Changing a nanobody against a ChsH2 OB-fold protein

The target was the ChsH2 C-terminal OB-fold domain-containing protein from Mycobacteriales: MSMSSAEPALYQVDSRGVPILYGARDSTGFVSFPYQGAGSLLTGEDGTALRRVRLSGRGRIVARATVHRHPAGDIAVPFTVASIVLEEGPLVRGILAGAGYGAVGDNVRATTVAVPESGNTVCELRFEVVSEEGPR

The starting binder was this nanobody, numbered sequentially along its chain: QVKLEESGGGLVQAGGSLRLSCAASGRNFELLNFGWFRQTPGKERELVAAITALFGRTHYADSVKGRFTISRDNAKSTVYLQMNSLKPEDTAVYYCAAKDPFINRFYWGPGTQVTVSS

The two are predicted to dock like this:
């Protein structure tokens, strides 16, 4: 019945499958992603306490590459991985979703693709190009 | 590599204003996150204001909200800190810092002194 994140160390998912990304703000004021990444596990002492920040999930593509892996992977090839600068500052890498490919300079938002598994839905993180036109 | 150089510091009366500049040299200024920090003798360096790459989102320390404004001019590769309504407790060495999100590296300027007299 519940929806779950395919990578809970990177993002959570609400009951509708919408991704929830958390970053960390340290004493430098800069934000990193994810909140519980390996690098940030070594911080959080006295005057450098980490603060959790919910990220908007919006960003811009700054680089991209097409992956042509052999068929053993979980994702059909080819697929596109993008480097995305988030509004809050950190760079993340993610797989692009949608019918067309995103281009460098395109605005994106975090989304998920649902994958059914024995009694649960597993949500895999994607980034999709944001339309500049409003809803019809 | 990124090199940073601050300017605009000096002596000012309480209630006055100063504008600090941080000139950045190196590639990809637009993709760097910037911040202004300050330090008084015997204390740790503290954040004053930060501004993100591309989107220009800002963040301020509570002690300066409403009085200080960070901005960036990508065409001039320069970051600014406009400091208004200065108080004696704002006296410090002010540092410009940049963070490169691709290699997760910090760059610091040598600092500029701001002294606010009562």
């Amino acid at each position: 019945m519940s929806m779950s994140s395919a990578e809970p160390a990177l993002y959570q998912v609400d009951s509708r499958g919408v991704p929830i990304l958390y970053g960390a703000r340290d004493s430098t004021g800069f934000v990193s992603f994810p909140y519980q990444g390996a690098g940030s596990l070594l911080t959080g002492e006295d005057g450098t306490a980490l603060r959790r920040v919910r990220l908007s999930g919006r960003g811009r593509i700054v680089a991209r590459a097409t992956v042509h892996r052999h068929p053993a992977g979980d994702i059909a090839v080819p697929f596109t991985v993008a480097s995305i600068v988030l509004e809050e500052g950190p760079l993340v890498r993610g797989i692009l979703a949608g019918a067309g490919y995103g281009a460098v300079g395109d605005n994106v938002r975090a989304t998920t693709v649902a994958v059914p598994e024995s009694g649960n839905t597993v949500c895999e993180l994607r980034f999709e190009v944001v339309s500049e036109e409003g809803p019809r | 590599q990124v090199k940073l150089e601050e300017s605009g510091g000096g002596l000012v009366q309480a209630g006055g204003s100063l504008r600090l500049s941080c000139a950045a040299s190196g590639r990809n200024f637009e993709l760097l996150n910037f911040g202004w920090f300050r330090q008084t003798p015997g204390k740790e360096r503290e954040l004053v204001a930060a501004i993100t790459a591309l989107f220009g989102r800002t963040h301020y320390a509570d002690s300066v909200k409403g009085r200080f404004t960070i901005s960036r001019d990508n065409a001039k590769s320069t970051v600014y800190l406009q400091m208004n309504s200065l108080k004696p407790e704002d006296t410090a060495v002010y540092y410009c810092a940049a963070k490169d999100p691709f290699i997760n590296r910090f760059y610091w300027g040598p600092g500029t002194q701001v002294t606010v007299s009562s």

All structures and binding changes described here were computed predictions, not laboratory measurements.

Introduced together into the binder, F34Y, F55W and F102L greatly compromised predicted affinity. In CDR2, F55 had lain against the target's G59, R60, L86 and E87, while F102 in CDR3 had rested on target L91 and F34 in CDR1 had only grazed target F30. Tryptophan may have crowded a snug site, but the mutant could not be placed reliably and no single change could be blamed.

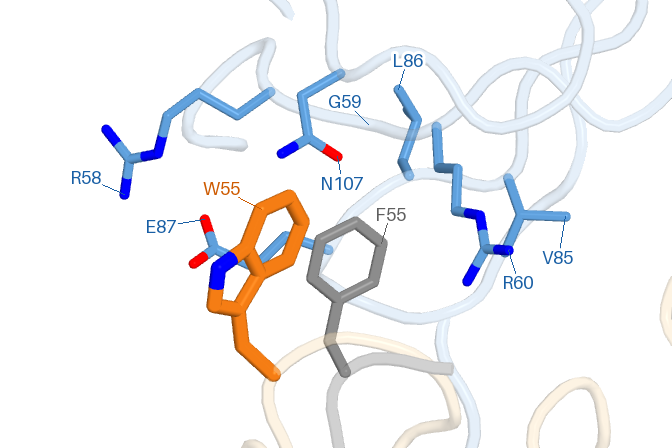
F55W near target G59, R60, L86 and E87, with the old side chain gray, the new one orange and the target's residues blue. Each close-up shows one of several predicted models, with close polar atoms joined by dashes; a bond that most other predictions lack is treated as absent in the text.

The F34T, G35F, T52V mutant was expected to bind far more weakly than the working design, still the starting sequence. The binder's T52, in CDR2, had hydrogen-bonded to the backbone of target E87 and touched E88 and G89. Valine has a similar shape but lacks the hydroxyl, and G35F added a large ring where CDR1 had only brushed target F30. Either could have hurt, though no dependable pose emerged.

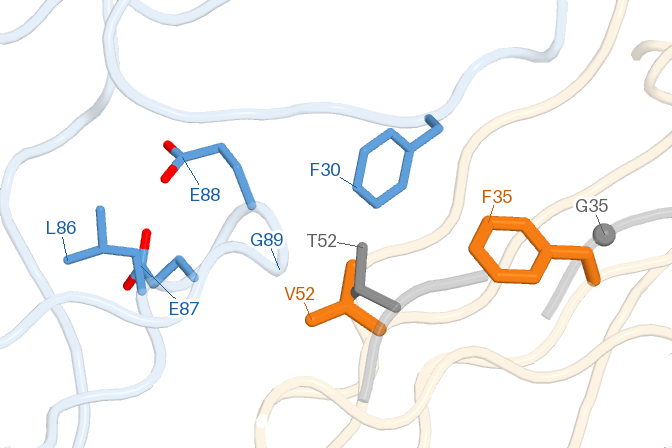
T52V and G35F with target F30, E87, E88 and G89.

The combination of N33G, R57S and F106R sharply reduced predicted affinity. In CDR1, N33 had touched target F30 and hydrogen-bonded to the backbone of G89. In CDR2, R57 had formed a salt bridge with target E87, and in CDR3, F106 had covered target T28 and F30. With these binder side chains replaced at once, the binding mode became uncertain.

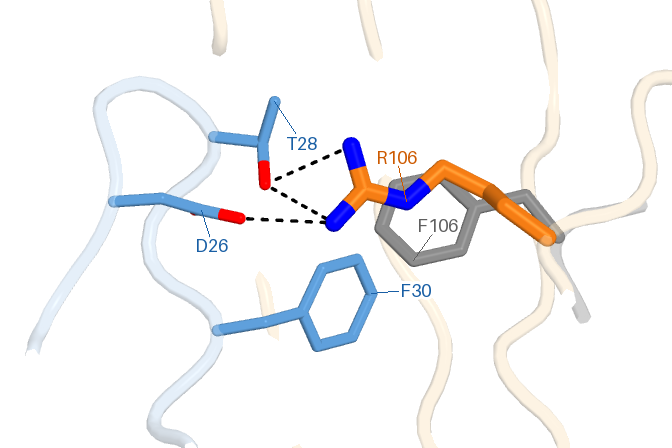
F106R beside target D26, T28 and F30.

The binder was next changed by P101V in CDR3, and predicted binding was enhanced. Proline had only skimmed the target's G89 and L91, whereas valine settled against target V85. The branched nonpolar side chain probably suited this hydrophobic strand surface better. This mutant became the working design.

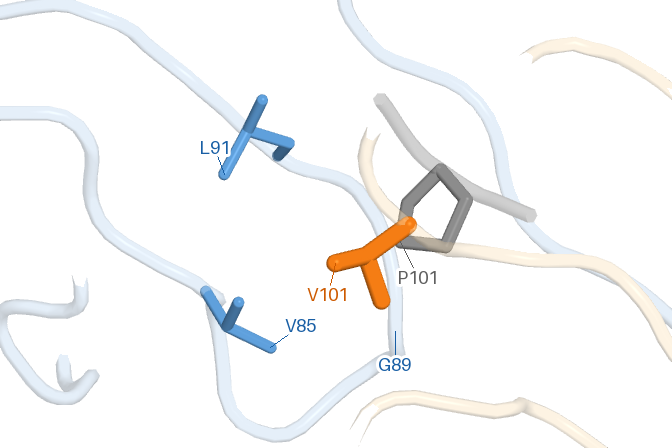
P101V with target V85, G89 and L91.

Against the target, N33E, F55V and F106L made for a much worse binder in the prediction. The changes put a charge where the binder's N33 had bonded to the backbone of target G89, and removed the rings that had lain on target G59, R60, L86 and E87 and on T28 and F30. Smaller aliphatic groups may have covered too little, but without a trustworthy pose the causes stayed entangled.

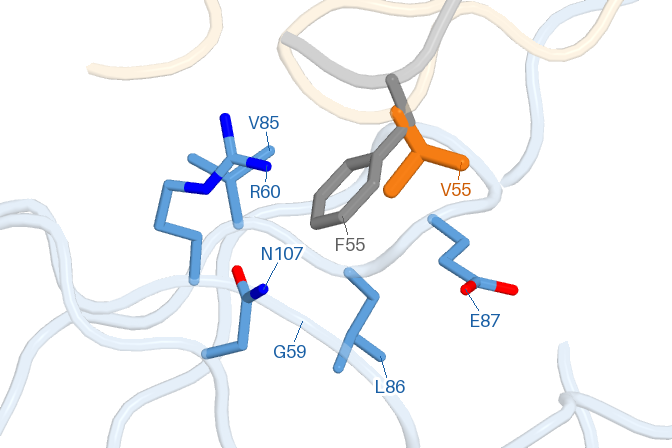
F55V, laid onto the earlier design's pose, near target G59, R60, L86 and E87.

Introduced alone, F102W left predicted affinity about the same. The binder's phenylalanine had contacted target V62 and L91, and the larger tryptophan kept these while reaching A63 and S83. The site evidently had room, but covering more surface brought no clear gain, and the change was not kept.

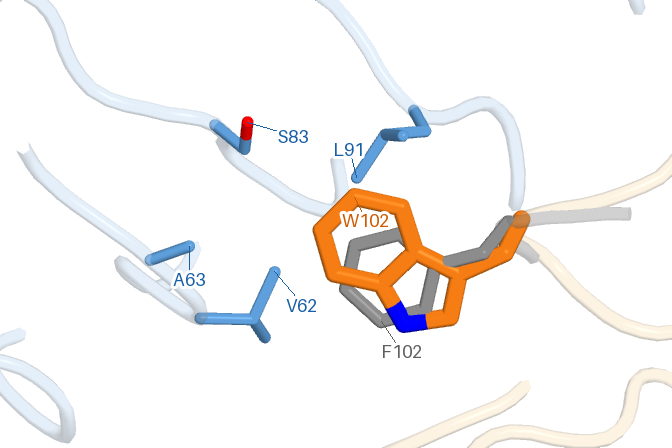
F102W with target V62, A63, S83 and L91.

The E30R, N33R, H59R mutant was expected to bind far more weakly than the working design. In CDR1, E30 had made no lasting contact, but N33 had supplied the hydrogen bond to target G89. In CDR2, H59 had rested on target R25, so arginine there may have met charge repulsion. No reliable pose was available to support that inference.

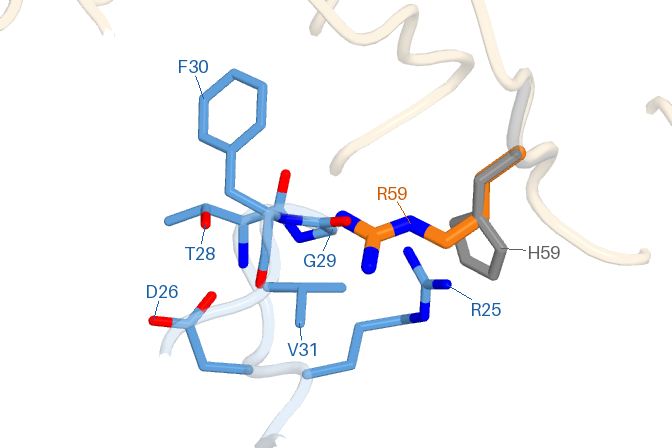
H59R, laid onto the earlier design's pose, near target R25, T28, G29 and F30.

The H59T change compromised predicted affinity. The binder's histidine had lain against target R25, which the shorter threonine scarcely reached, and the binder's A50 also lost contact with target F30. A flat ring can lie along an arginine side chain, and threonine probably offered too little surface to do the same.

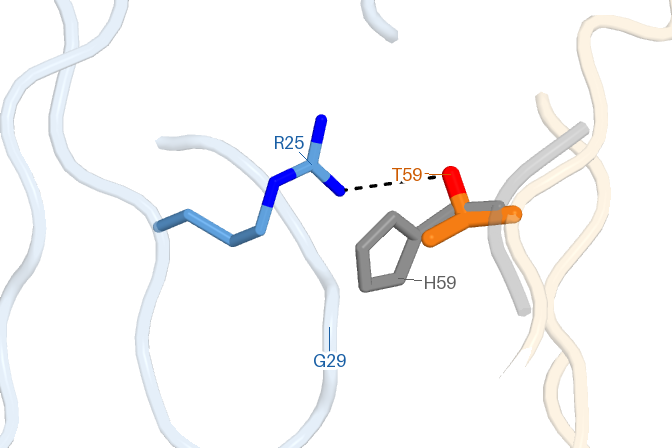
H59T with target R25 and G29.

The binder was then changed by L54F in CDR2, and predicted binding was severely impaired. Leucine had nestled against the target's R60 and V85, whereas the mutant had no credible pose. Since this change came alone, the loss belonged to it. The larger, rigid ring probably did not fit the space that leucine had filled.

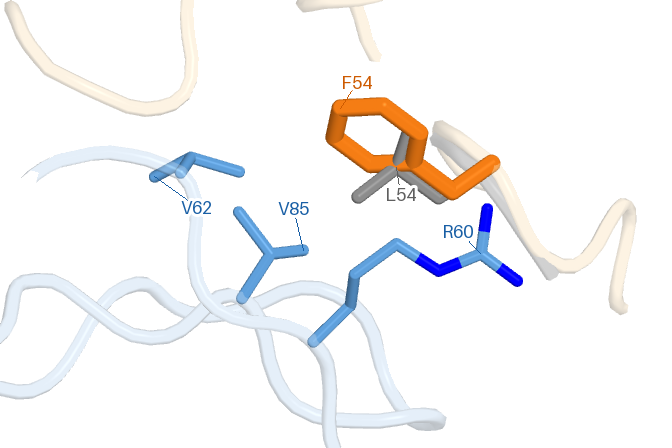
L54F near target R60, V62 and V85.

Against the target, H59V made for a worse binder in the prediction. Like threonine, valine hardly touched target R25, and the contact between binder A50 and target F30 again disappeared. Polar and nonpolar replacements of similar shape had both fallen short, suggesting that histidine's reach or ring shape mattered more than polarity.

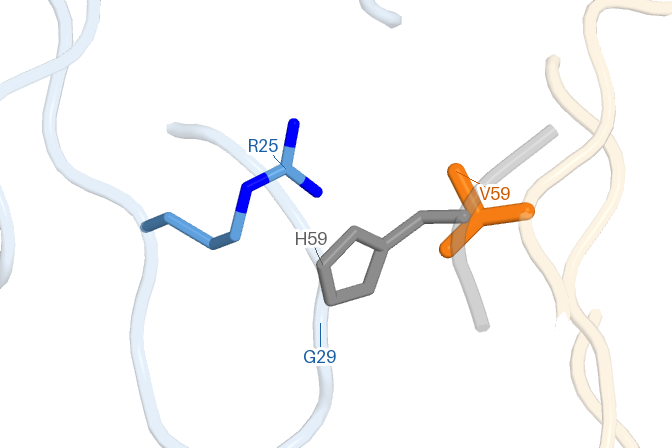
H59V with target R25 and G29.

Introduced by itself, R57S conserved predicted affinity. The binder gave up its salt bridge with target E87, but serine hydrogen-bonded to that residue's backbone instead. The new bond may have compensated, or the charge pair may have contributed little, as is common near water. The working design retained R57.

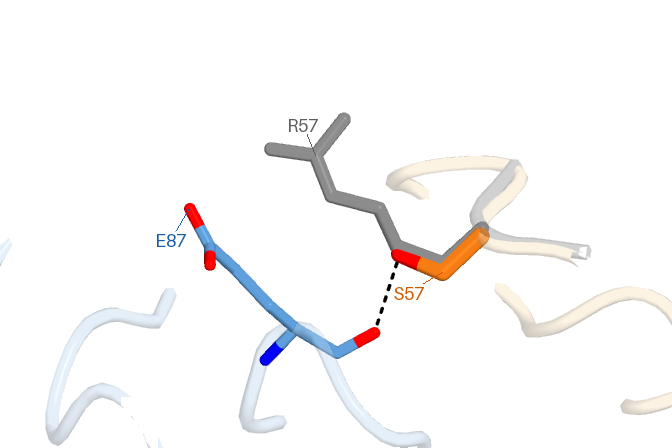
R57S beside target E87.

The I103T mutant was expected to bind more strongly than the working design. Neither isoleucine nor threonine at this CDR3 position held a steady contact with the target, so the contacts did not explain the gain. An indirect effect on the loop was possible. The change was carried forward.

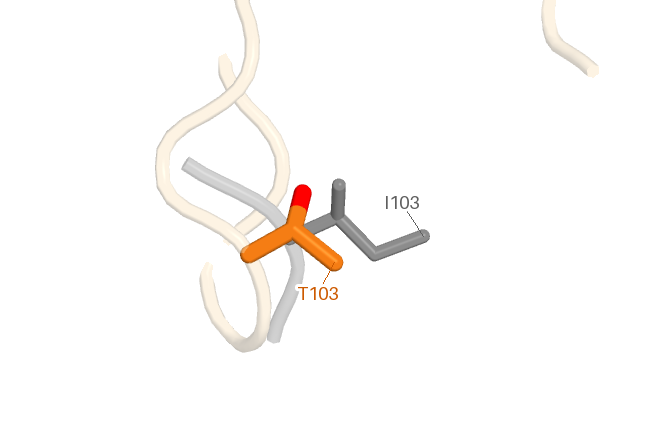
I103T, with no target residue close enough to be drawn.

Together, F34L, F102W and R105E boosted predicted affinity. The binder's W102 again extended coverage from target V62 and L91 to A63 and S83. Its L34 only grazed target F30, as phenylalanine had, and CDR3 position 105 stayed clear of the target with either charge. F102W alone had been neutral in an earlier background, so the gain could not be assigned to one change. All three entered the working design.

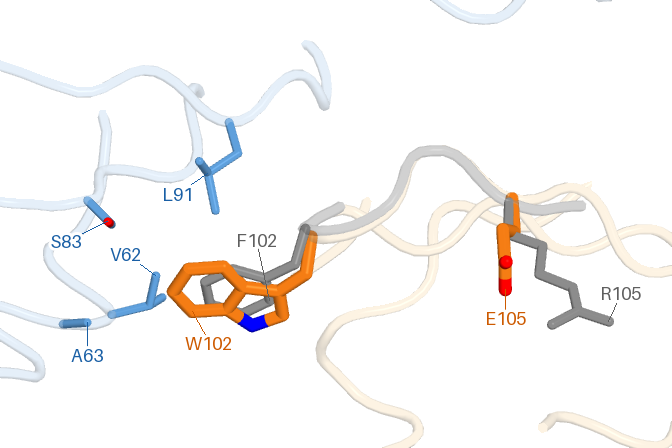
F102W and R105E, shown with target V62, A63, S83 and L91.

The binder was changed by F106D, and predicted binding was impaired. The phenylalanine had covered the target's T28 and F30, but aspartate made no lasting contact, and binder A50 lost touch with F30 as well. A short, charged group that prefers water was probably a poor substitute for a ring beside an aromatic target residue.

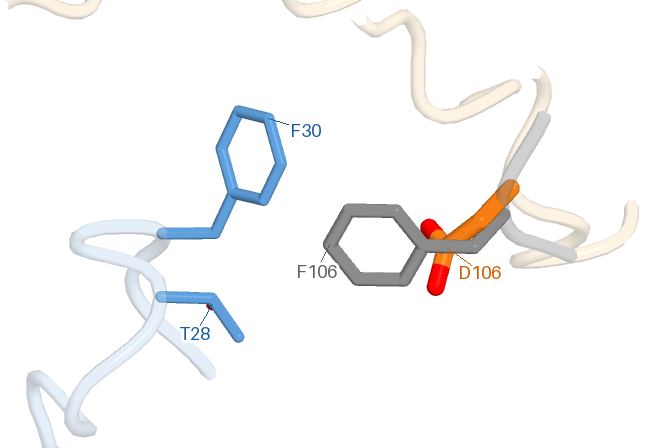
F106D near target T28 and F30.

Against the target, R57T, V101G and W102F made for a far worse binder in the prediction. The binder's T57 traded the salt bridge for a bond to the backbone of target E87, and F102 no longer reached target A63 and S83. Its G101 lost target V85 and only brushed L91, although binder F55 picked up V85. Similar exchanges at 57 and 102 had been neutral, making glycine, with its missing side chain and added flexibility, the likeliest cause, though it was not tested alone.

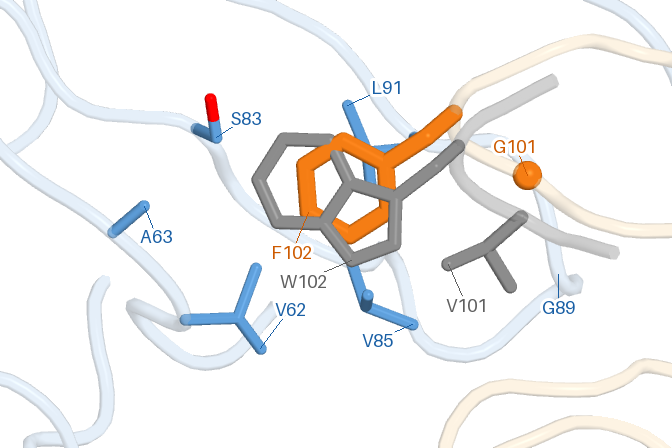
W102F and V101G with target V62, A63, S83, V85 and L91.

Introduced into CDR2, A50G conserved predicted affinity and was not kept. Removing the methyl group ended this position's contact with target F30, and binder H59 also came away from target R25. The neutral result cautioned against attributing the earlier losses at binder positions 59 and 106 to the A50 contact, and suggested that even separation from R25 did not fully explain those at 59.

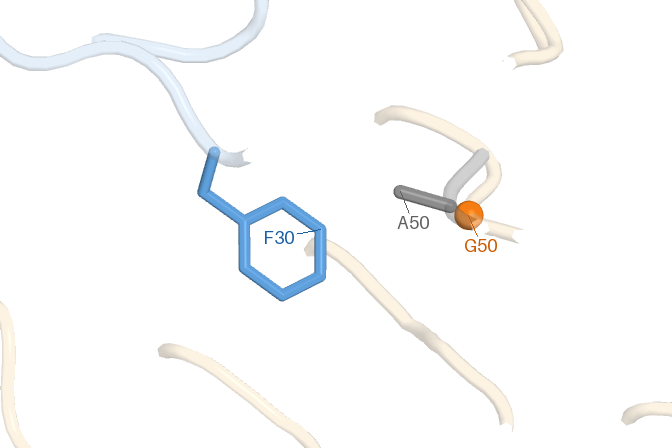
A50G beside target F30.

The best design overall carried F34L, P101V, F102W, I103T and R105E. It had a confidently modelled interface and was predicted to bind far better than the starting nanobody.

Its sequence was: QVKLEESGGGLVQAGGSLRLSCAASGRNFELLNLGWFRQTPGKERELVAAITALFGRTHYADSVKGRFTISRDNAKSTVYLQMNSLKPEDTAVYYCAAKDVWTNEFYWGPGTQVTVSS

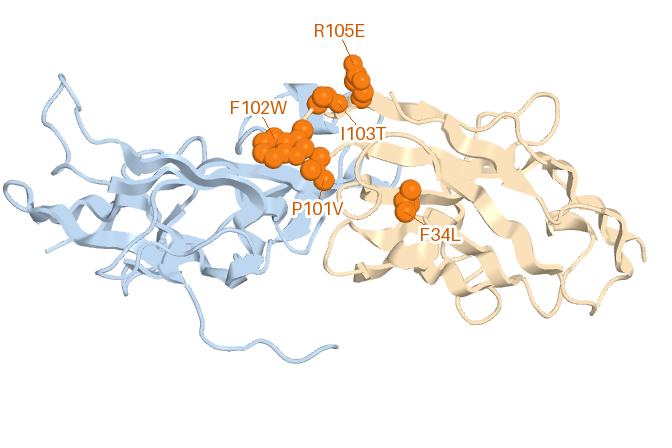
The whole final complex, with the target pale blue, the binder pale orange and the side chains that differ from the start as orange spheres.

For this target, the predictions favored nonpolar coverage from CDR3: valine at binder position 101 against target V85 and L91, an aromatic ring at 102 over V62 and L91, and phenylalanine at 106 on T28 and F30. In CDR2 they favored leucine at 54 against target R60 and V85, and histidine at 59 near R25. Away from direct contact, they preferred threonine at 103 and, as part of a combination, L34 and E105.

The binder's N33 and T52 bonded to the target backbone at G89 and E87, and its F55 lay across target G59, R60, L86 and E87. These looked worth preserving, although they were only changed in combinations. Binder F37 and L47 on target T28, and K99 on target F30, were never varied, while position 57 tolerated serine and 50 tolerated glycine. The predictions argued against a bulky ring at binder position 54, short branched side chains at 59, aspartate at 106 and, less certainly, glycine at 101.